# Designing a minibinder against a YbhB/YbcL family protein

The target is a Raf kinase inhibitor-like protein of the YbhB/YbcL family, and the binder is a helical miniprotein of 76 residues. All structures and binding effects described here are computed predictions, not experimental measurements.

Target sequence: MKLMSKNFADKGSIPSEFTCDGKNVSPHLVWENVPEGTKSFALTVTDPDAVGGWNHWLLYDIPKNVKEIEKNRKPAEALEVENDFGKKVYGGPCPPSGTHRYFFTVYALDVEHLEGVNKRNFLDRVEEHTIEKAEIIGLYKRRR

Starting binder: QNLSIRERIEKLLEFVYEKVGDYSPEMQRIYVEHAGKALMELYEKTGDFKKVEDVLIERFGEDAEEAVEELERELQ

Predicted structure:
């Protein structure tokens, strides 16, 4: 499985449009080479370089026929979990210091729907059902 | 002055995030609260405040070292 974006390259800089320094909208994402047995997808945007880690976007129940997310869109049937900004929407990079790594990860899941998920159990429940995952890493440092 | 562990963590984080200077006040409060919970959990598991300081120094370098020195002066 492979994840890509029209808006930034793997290990490349995230344009400010997708960050707290700009419009703060979600970037374009597309994935391919989906494994057999996939019944849905989950998608996360996370920052391990923040103290305590930081969840920026948590999506699940993405239908198995969906392989692309347009800029500033959410798949219609997908559901969101509250991120660490306290919101159920994408929150862009806003690192307190230095350049942080932002992991955009898509998970091919063996279930059509995740049941009983919340902020605390989401990542564990996704991992329990993951057949395969793919990631790209975006870099961002705030402008002065 | 006698500060609780939680109060010490909060002072370190406020000092560090103020020195960074790149945030709105609302965003700074959110980051301080989130990091504070994580560092308090680290202290509860280890019993070692130096590990809390080491995480901050790893992430913020000299700004965290200055924060630690300032806290030490306030505790004397």
């Amino acid at each position: 499985m492979k994840l890509m974006s029209k808006n930034f390259a793997d290990k490349g800089s995230i344009p400010s449009e997708f960050t707290c320094d700009g419009k703060n909208v979600s970037p374009h994402l597309v994935w391919e080479n989906v494994p057999e047995g996939t019944k849905s997808f989950a998608l996360t945007v996370t920052d391990p370089d923040a103290v305590g880690g930081w969840n920026h976007w948590l999506l699940y129940d993405i239908p198995k026929n969906v392989k692309e997310i347009e800029k500033n869109r959410k798949p219609a049937e997908a559901l969101e979990v509250e991120n660490d900004f306290g919101k159920k929407v994408y929150g862009g990079p806003c690192p307190p210091s230095g350049t942080h790594r932002y992991f955009f990860t898509v998970y091919a899941l063996d279930v059509e729907h995740l049941e009983g998920v919340n902020k605390r159990n989401f990542l564990d429940r996704v991992e329990e059902h993951t057949i395969e995952k793919a990631e790209i890493i975006g870099l961002y440092k705030r402008r002065r | 002055q006698n500060l609780s562990i939680r109060e010490r963590i909060e002072k370190l984080l406020e000092f560090v995030y103020e020195k960074v200077g790149d945030y709105s006040p609302e965003m700074q409060r959110i980051y301080v609260e989130h990091a504070g919970k994580a560092l308090m959990e680290l202290y509860e598991k280890t019993g070692d405040f130096k590990k809390v300081e080491d995480v901050l120094i790893e992430r913020f370098g000299e700004d965290a070292e200055e924060a630690v020195e300032e806290l030490e002066r306030e505790l004397q």

The site on the target is mostly loops. One stretch runs from P48 to G53, followed by W54 on a strand. The rest comprises D84 and F85, the proline-rich segment C94 to S97, and R142 and R144 at the end of the chain.

In the starting binder, helix 2 lies along the target's V51, W54 and F85. The end of helix 1 and the loop after it meet the prolines, while helix 3 reaches D49, V51, P96 and S97. Mutations always refer to the binder. Each variant is built on and compared with the incumbent, the best design up to that point.

## The helices facing V51, W54 and P96

L39P is predicted to be strongly unfavorable for binding. L39, in helix 2, rests against the target's V51, but with proline there the model cannot place the binder reliably. Proline lacks the backbone NH that a helix needs, so the damage probably extends beyond one hydrophobic contact to the helix itself.

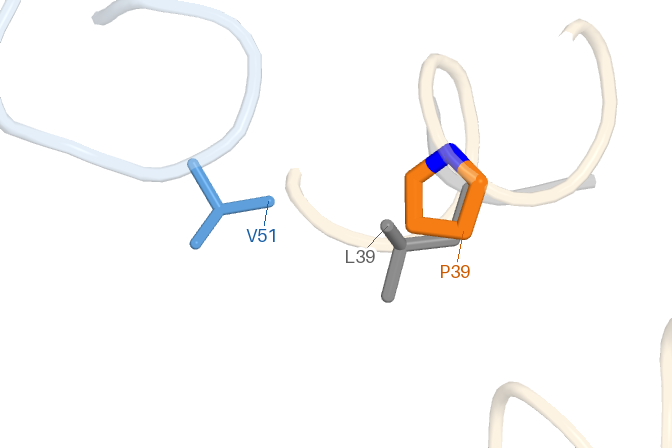
L39P beside the target's V51, with the old side chain gray, the new one orange and target residues blue. These views use one predicted model apiece and draw its polar contacts as dashes; some don't hold up in repeat predictions, and the text doesn't count them.

With F60H, the binder is likely on par with the incumbent, which stays. F60, in helix 3, lies against the target's P96 and S97. Histidine keeps the P96 contact and hydrogen-bonds to S97, so a polar interaction may be making up for a less hydrophobic ring.

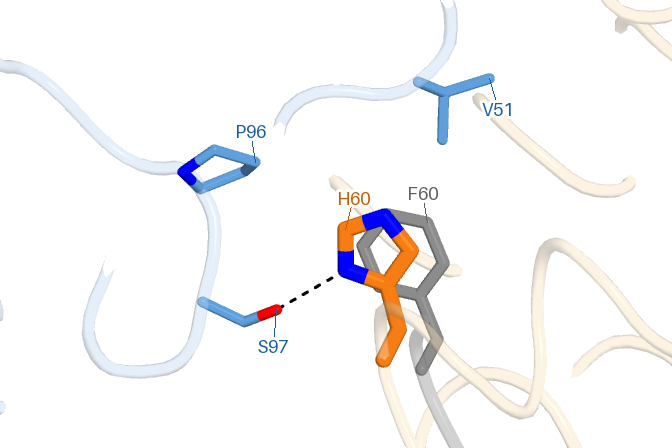
F60H with the target's V51, P96 and S97.

The Y17L and H34P variant, modelled with the target, appears to be a much weaker binder. Y17 in helix 1 normally touches the target's P96. H34 in helix 2 hydrogen-bonds to the backbone of target G52 and G53 and contacts W54 and D84. No dependable binding arrangement survives. A mid-helix proline that removes these bonds is the natural suspect, though the pair does not separate the two effects.

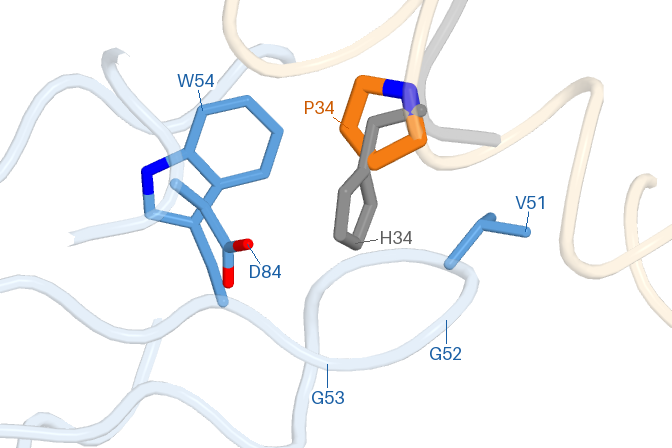
H34P, overlaid on the earlier design's pose, with the target's V51, G52, G53, W54 and D84.

I30F is computed to be unfavorable for binding. I30, in helix 2, sits against the target's W54, and with phenylalanine the binder's position becomes uncertain. An aromatic ring can pair well with tryptophan, but only if it has room, and here it may be too bulky.

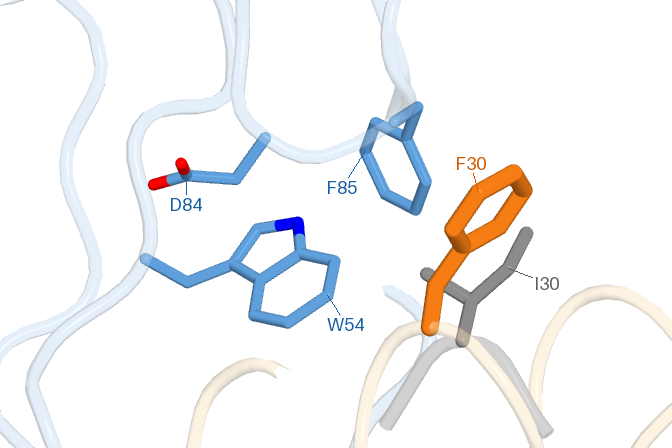
I30F near the target's W54, D84 and F85.

## The arginine edge and the neighbors of V51

D22F likely leaves the binder level with the incumbent. D22, in the loop between helices 1 and 2, only grazes the target's R142 and R144. Phenylalanine lies against both and also reaches P96. Aromatic rings suit arginine and proline, but the extra contact brings no evident gain, and the mutation is not kept.

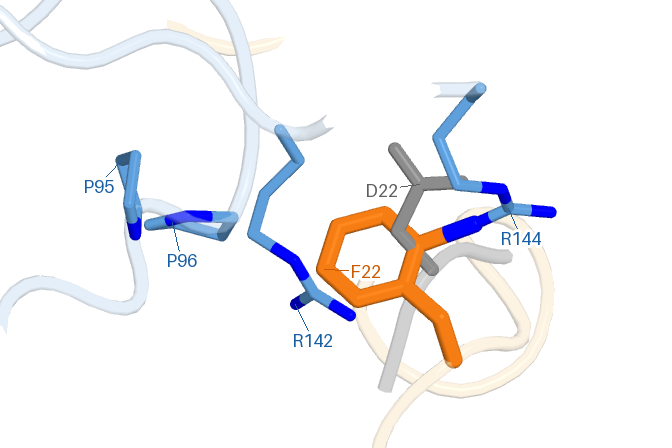
D22F with the target's P95, P96, R142 and R144.

The Y31H and V55Y variant is seemingly a stronger binder in the model. In helix 2, H31 keeps the tyrosine's contact with target W54 but gives up its hydrogen bond to the C94 backbone. In helix 3, Y55 settles against target V51, which valine hardly reached. Elsewhere, binder V20 gains contact with S97 and binder F60 with V51, while H34 loses its packing against G52 and R59 its bond to the D49 backbone.

Better burial of the hydrophobic V51 is a plausible explanation, but neither mutation is tested alone. Both are carried forward in the new incumbent.

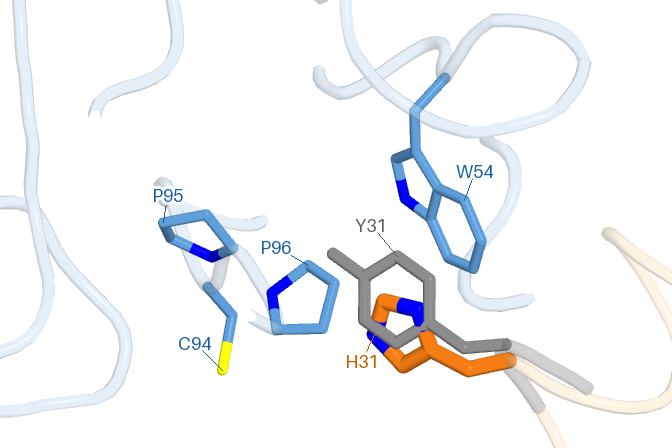
Y31H with the target's W54, C94, P95 and P96.

Y17M together with D22K is predicted to be neutral for binding and is set aside. Methionine only brushes the target's P96, and binder V20 loses touch with S97. In this incumbent, D22 forms a salt bridge with target R144 and hydrogen-bonds through its backbone to R142. Lysine keeps that backbone bond, still lies against R144, and replaces the salt bridge with a bond to the R144 backbone. Since even a charge reversal is tolerated here, the salt bridge seems dispensable.

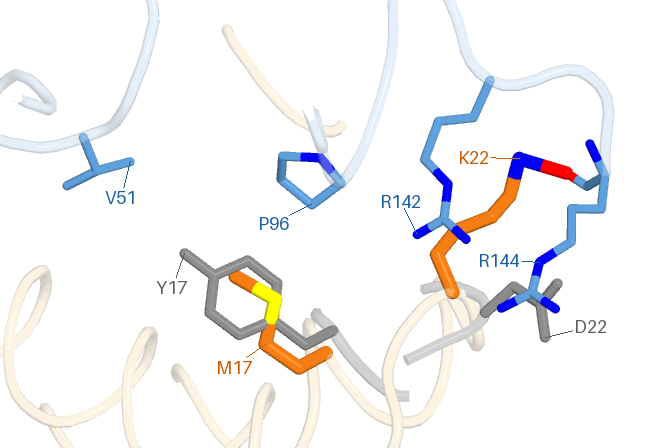
D22K and Y17M with the target's V51, P96, R142 and R144.

With Y17L and R59I, the binder likely matches the incumbent without displacing it. Leucine preserves the contact with target P96. R59, in helix 3, now has only glancing contact with the target's D49, V51 and S97, whereas isoleucine fits against V51, a reasonable hydrophobic match. The tolerance of Y17L here strengthens the case that H34P caused the earlier loss.

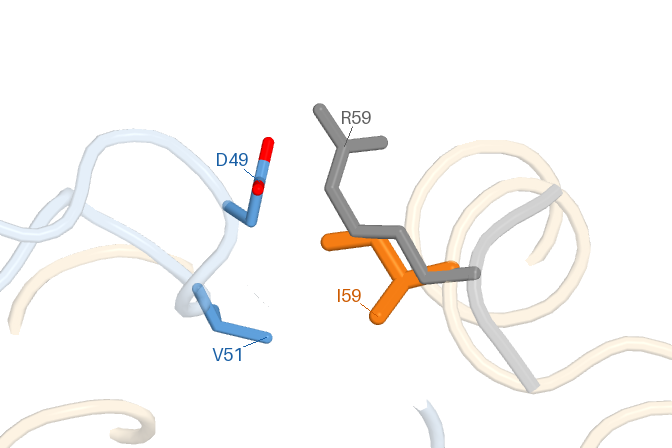
R59I beside the target's D49 and V51.

Modelled with the target, the I30F and R59M variant looks like a far weaker binder. The incumbent has I30 against target W54 and R59 skimming D49, V51 and S97, but the variant finds no trustworthy placement. I30F already does poorly alone in the starting binder, so crowding at W54 may again contribute. The share due to R59M is unknown.

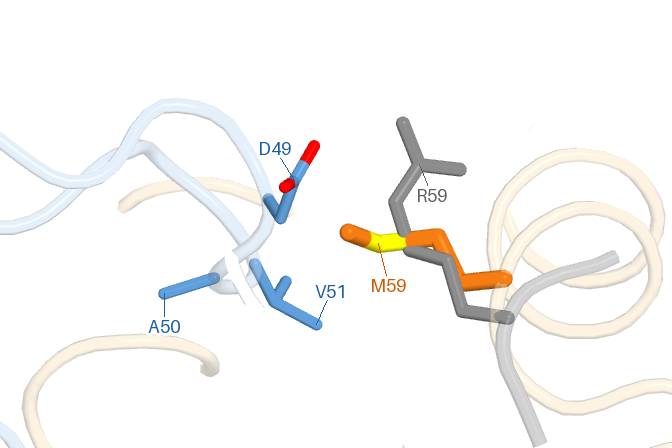
R59M near the target's D49, A50 and V51.

## Contacts with C94, W54 and G52

Y23P is predicted to be unfavorable for binding. Y23, in the binder's loop, lies against the target's C94 and P96 and hydrogen-bonds to the C94 backbone. Proline retains only the packing against C94. Neighboring D22 also loses its backbone bond to R142 and its packing against R144, which suggests that proline both removes a useful side chain and reshapes the loop.

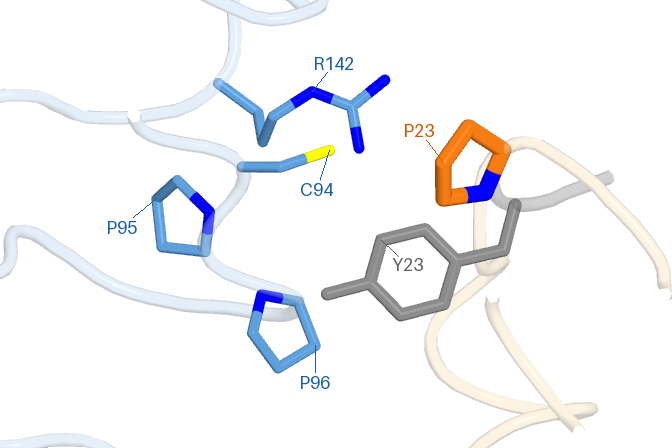
Y23P with the target's C94, P95, P96 and R142.

I30V likely makes a poorer binder than the incumbent. Valine still touches the target's W54, and the only other change is that binder D22 no longer rests against R144. The contacts do not fully explain the loss, but one fewer carbon may loosen the fit. Taken with I30F, this points to a narrow size preference.

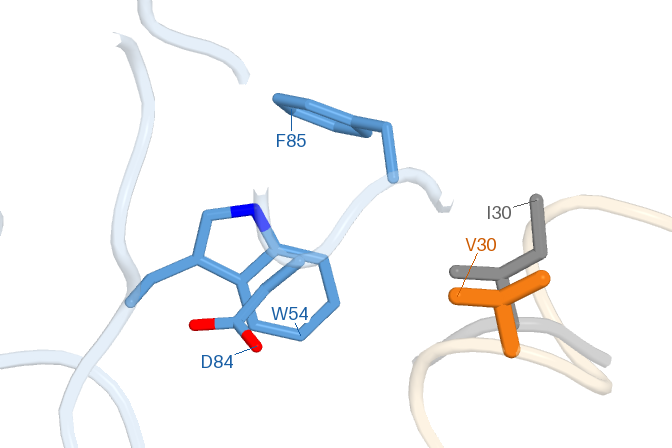
I30V near the target's W54, D84 and F85.

The A38M and Y55H variant appears in the model to bind much more weakly. In helix 2, methionine presses against the target's G52, which alanine only just reached. Histidine at 55 largely lets go of V51, and binder D22 loses its packing against R144. Methionine may crowd the target's glycine loop, histidine may leave V51 too exposed, or both.

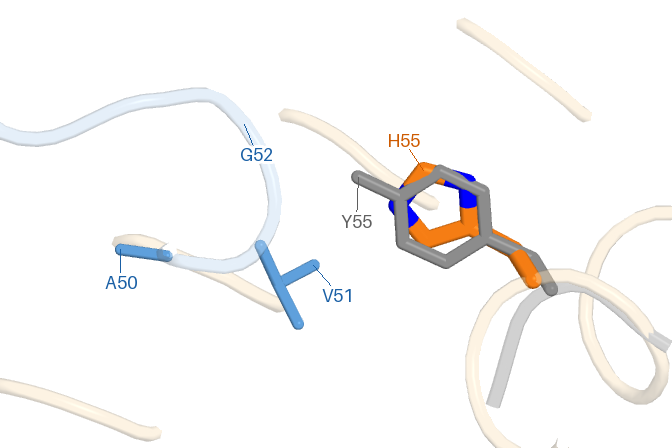
Y55H with the target's A50, V51 and G52.

## The periphery and the loop beside P96

D54N is expected to be neutral for binding, and the incumbent stands. The binder's D54, in helix 3, makes no persistent contact with the target, and neither does asparagine. Removing a charge away from the interface apparently matters little.

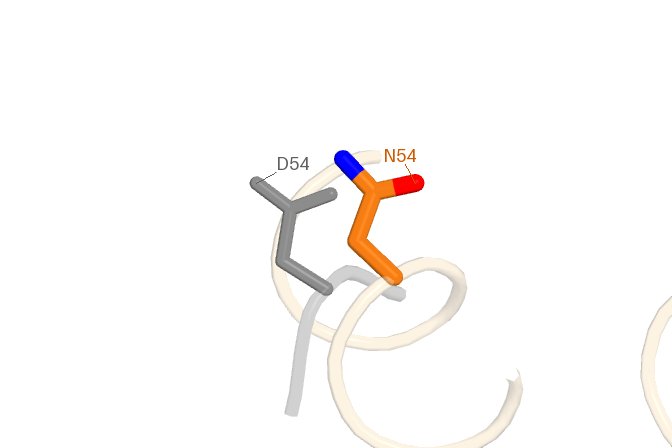
D54N, with no target residue close enough to be drawn.

With K19E and V20I, the binder is likely no better or worse than the incumbent, so neither is kept. K19, in helix 1, has no lasting target contact, and glutamate makes only a faint one with R144 despite the complementary charge. In the loop, isoleucine keeps valine's contact with target P96 and trades S97 for R144. This edge seems able to accommodate a slightly larger hydrophobic side chain.

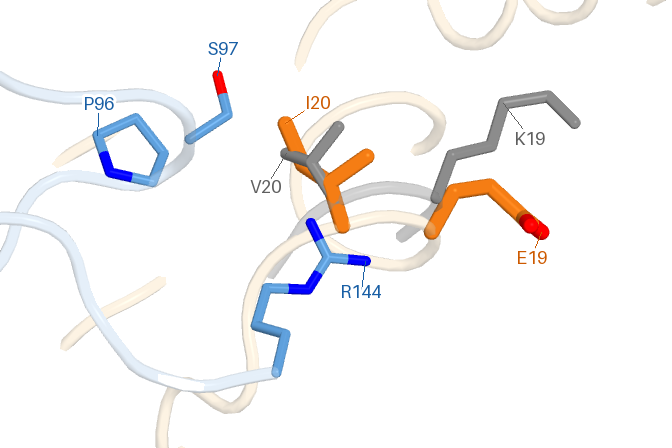
V20I and K19E with the target's P96, S97 and R144.

The V20I and Y23I variant is, by the model, a far weaker binder. I20 now touches the target's S97 but not P96. I23 keeps a contact with P96 but loses both the packing and the hydrogen bond at C94. Because V20I is tolerated alongside K19E, the missing tyrosine is the likelier cause. Isoleucine offers neither its flat ring nor its hydroxyl.

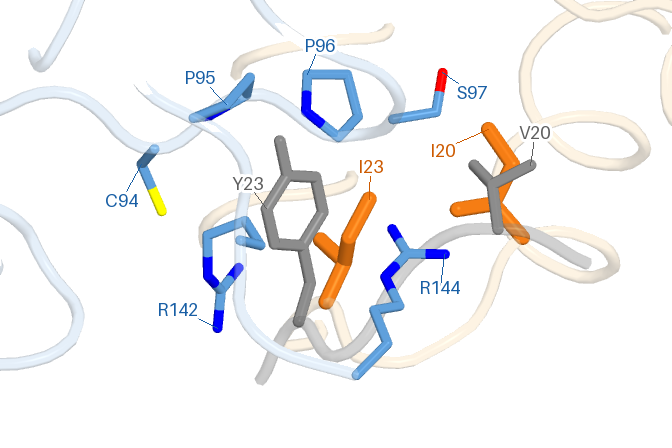
V20I and Y23I with the target's C94, P95, P96, S97, R142 and R144.

## Side chains along the V51 loop

A35K with L39M is predicted to be highly unfavorable for binding. Both helix 2 positions normally contact the target's V51, and the model cannot settle on a complex for the variant. A long, charged lysine seems a poor fit where alanine sits close to a hydrophobic side chain. Methionine is the milder substitution, but its effect is not isolated.

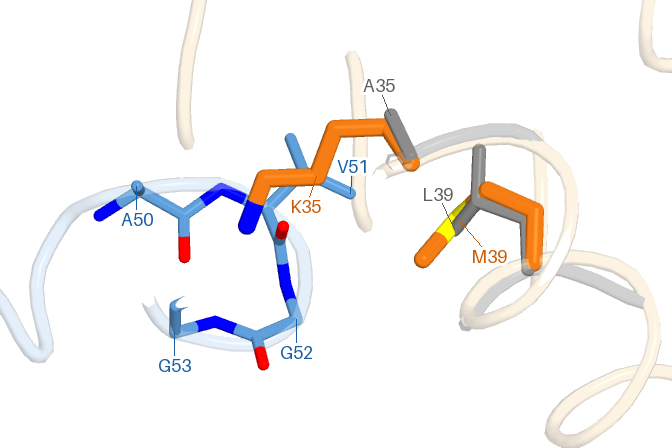
A35K and L39M, overlaid on the earlier design's pose, with the target's A50, V51, G52 and G53.

Y23I and H34S together likely give a much poorer binder than the incumbent. Y23 holds the target's C94 and P96, while H34 bonds to the G53 backbone and contacts W54 and D84. Without them, the placement of the binder is unreliable. Serine is probably too short to stand in for histidine, although Y23I also appears in another poor variant and could account for much of the loss.

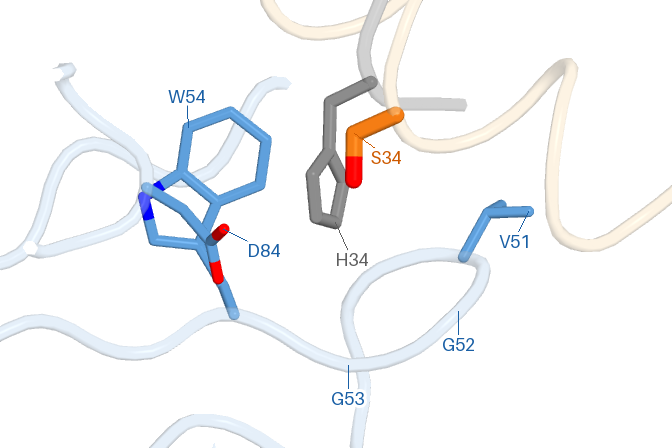
H34S with the target's V51, G52, G53, W54 and D84.

The F60L variant, modelled with the target, appears to be a much stronger binder and becomes the incumbent. Leucine contacts the same target residues as phenylalanine, V51 and P96, and the changes show up nearby. The backbone of binder G21 gains hydrogen bonds to the P96 backbone and to R142, and R59 comes to rest against D49. Meanwhile, Y17 leaves P96 and D22 loses its backbone bond to R142.

A smaller, nonplanar side chain may let helix 3 and the loop seat more snugly. Histidine brings no gain at this position in the starting binder, which suggests that shape and hydrophobicity matter as well as size.

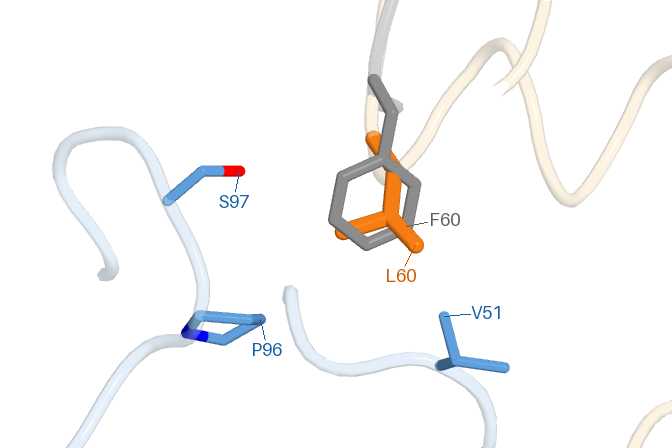
F60L with the target's V51, P96 and S97.

## What the target wants from a binder

The best design carries Y31H, V55Y and F60L. It is predicted to bind far better than the starting binder, and its interface is modelled with confidence.

Final binder: QNLSIRERIEKLLEFVYEKVGDYSPEMQRIHVEHAGKALMELYEKTGDFKKVEDYLIERLGEDAEEAVEELERELQ

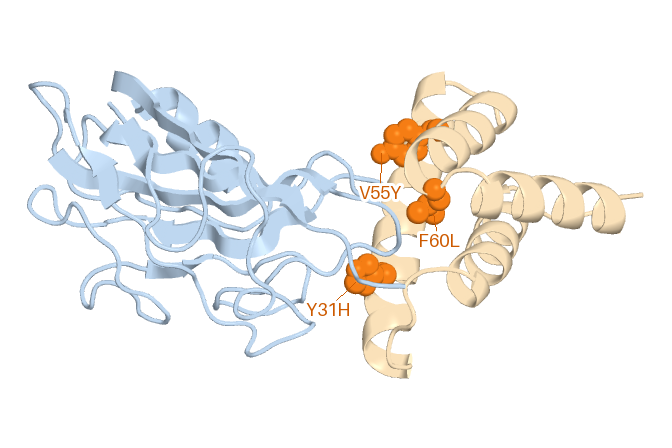
The final complex, with the target pale blue, the binder pale orange and side chains that differ from the start as orange spheres.

The predictions favor a close, largely hydrophobic enclosure of the target's V51, formed by binder A35, A38, L39, Y55, R59 and L60. Leucine at 60 is the clearest single gain. Tyrosine at 55, introduced along with H31, also bonds to the target's G52 backbone in the final model. Positions 35 and 38 seem best kept small, though that evidence comes from paired mutations.

Around the target's W54, the models prefer isoleucine at binder position 30 to either valine or phenylalanine. H31 and H34 complete this patch, with M27 beside target F85. Hydrogen bonds to the target's loop backbones also appear valuable: H34 to G53, Y23 to C94 and G21 to P96. Every variant lacking Y23 or H34 is predicted to bind less well.

Binder positions 17, 19, 22 and 54 look permissive, and 20 and 59 accept isoleucine in at least one combination, but none of these changes brings a predicted gain. The predictions argue against proline in helix 2 or at 23, long side chains crowding V51 and G52 from positions 35 and 38, and the loss of the side chains that hydrogen-bond to the target's G53 and C94.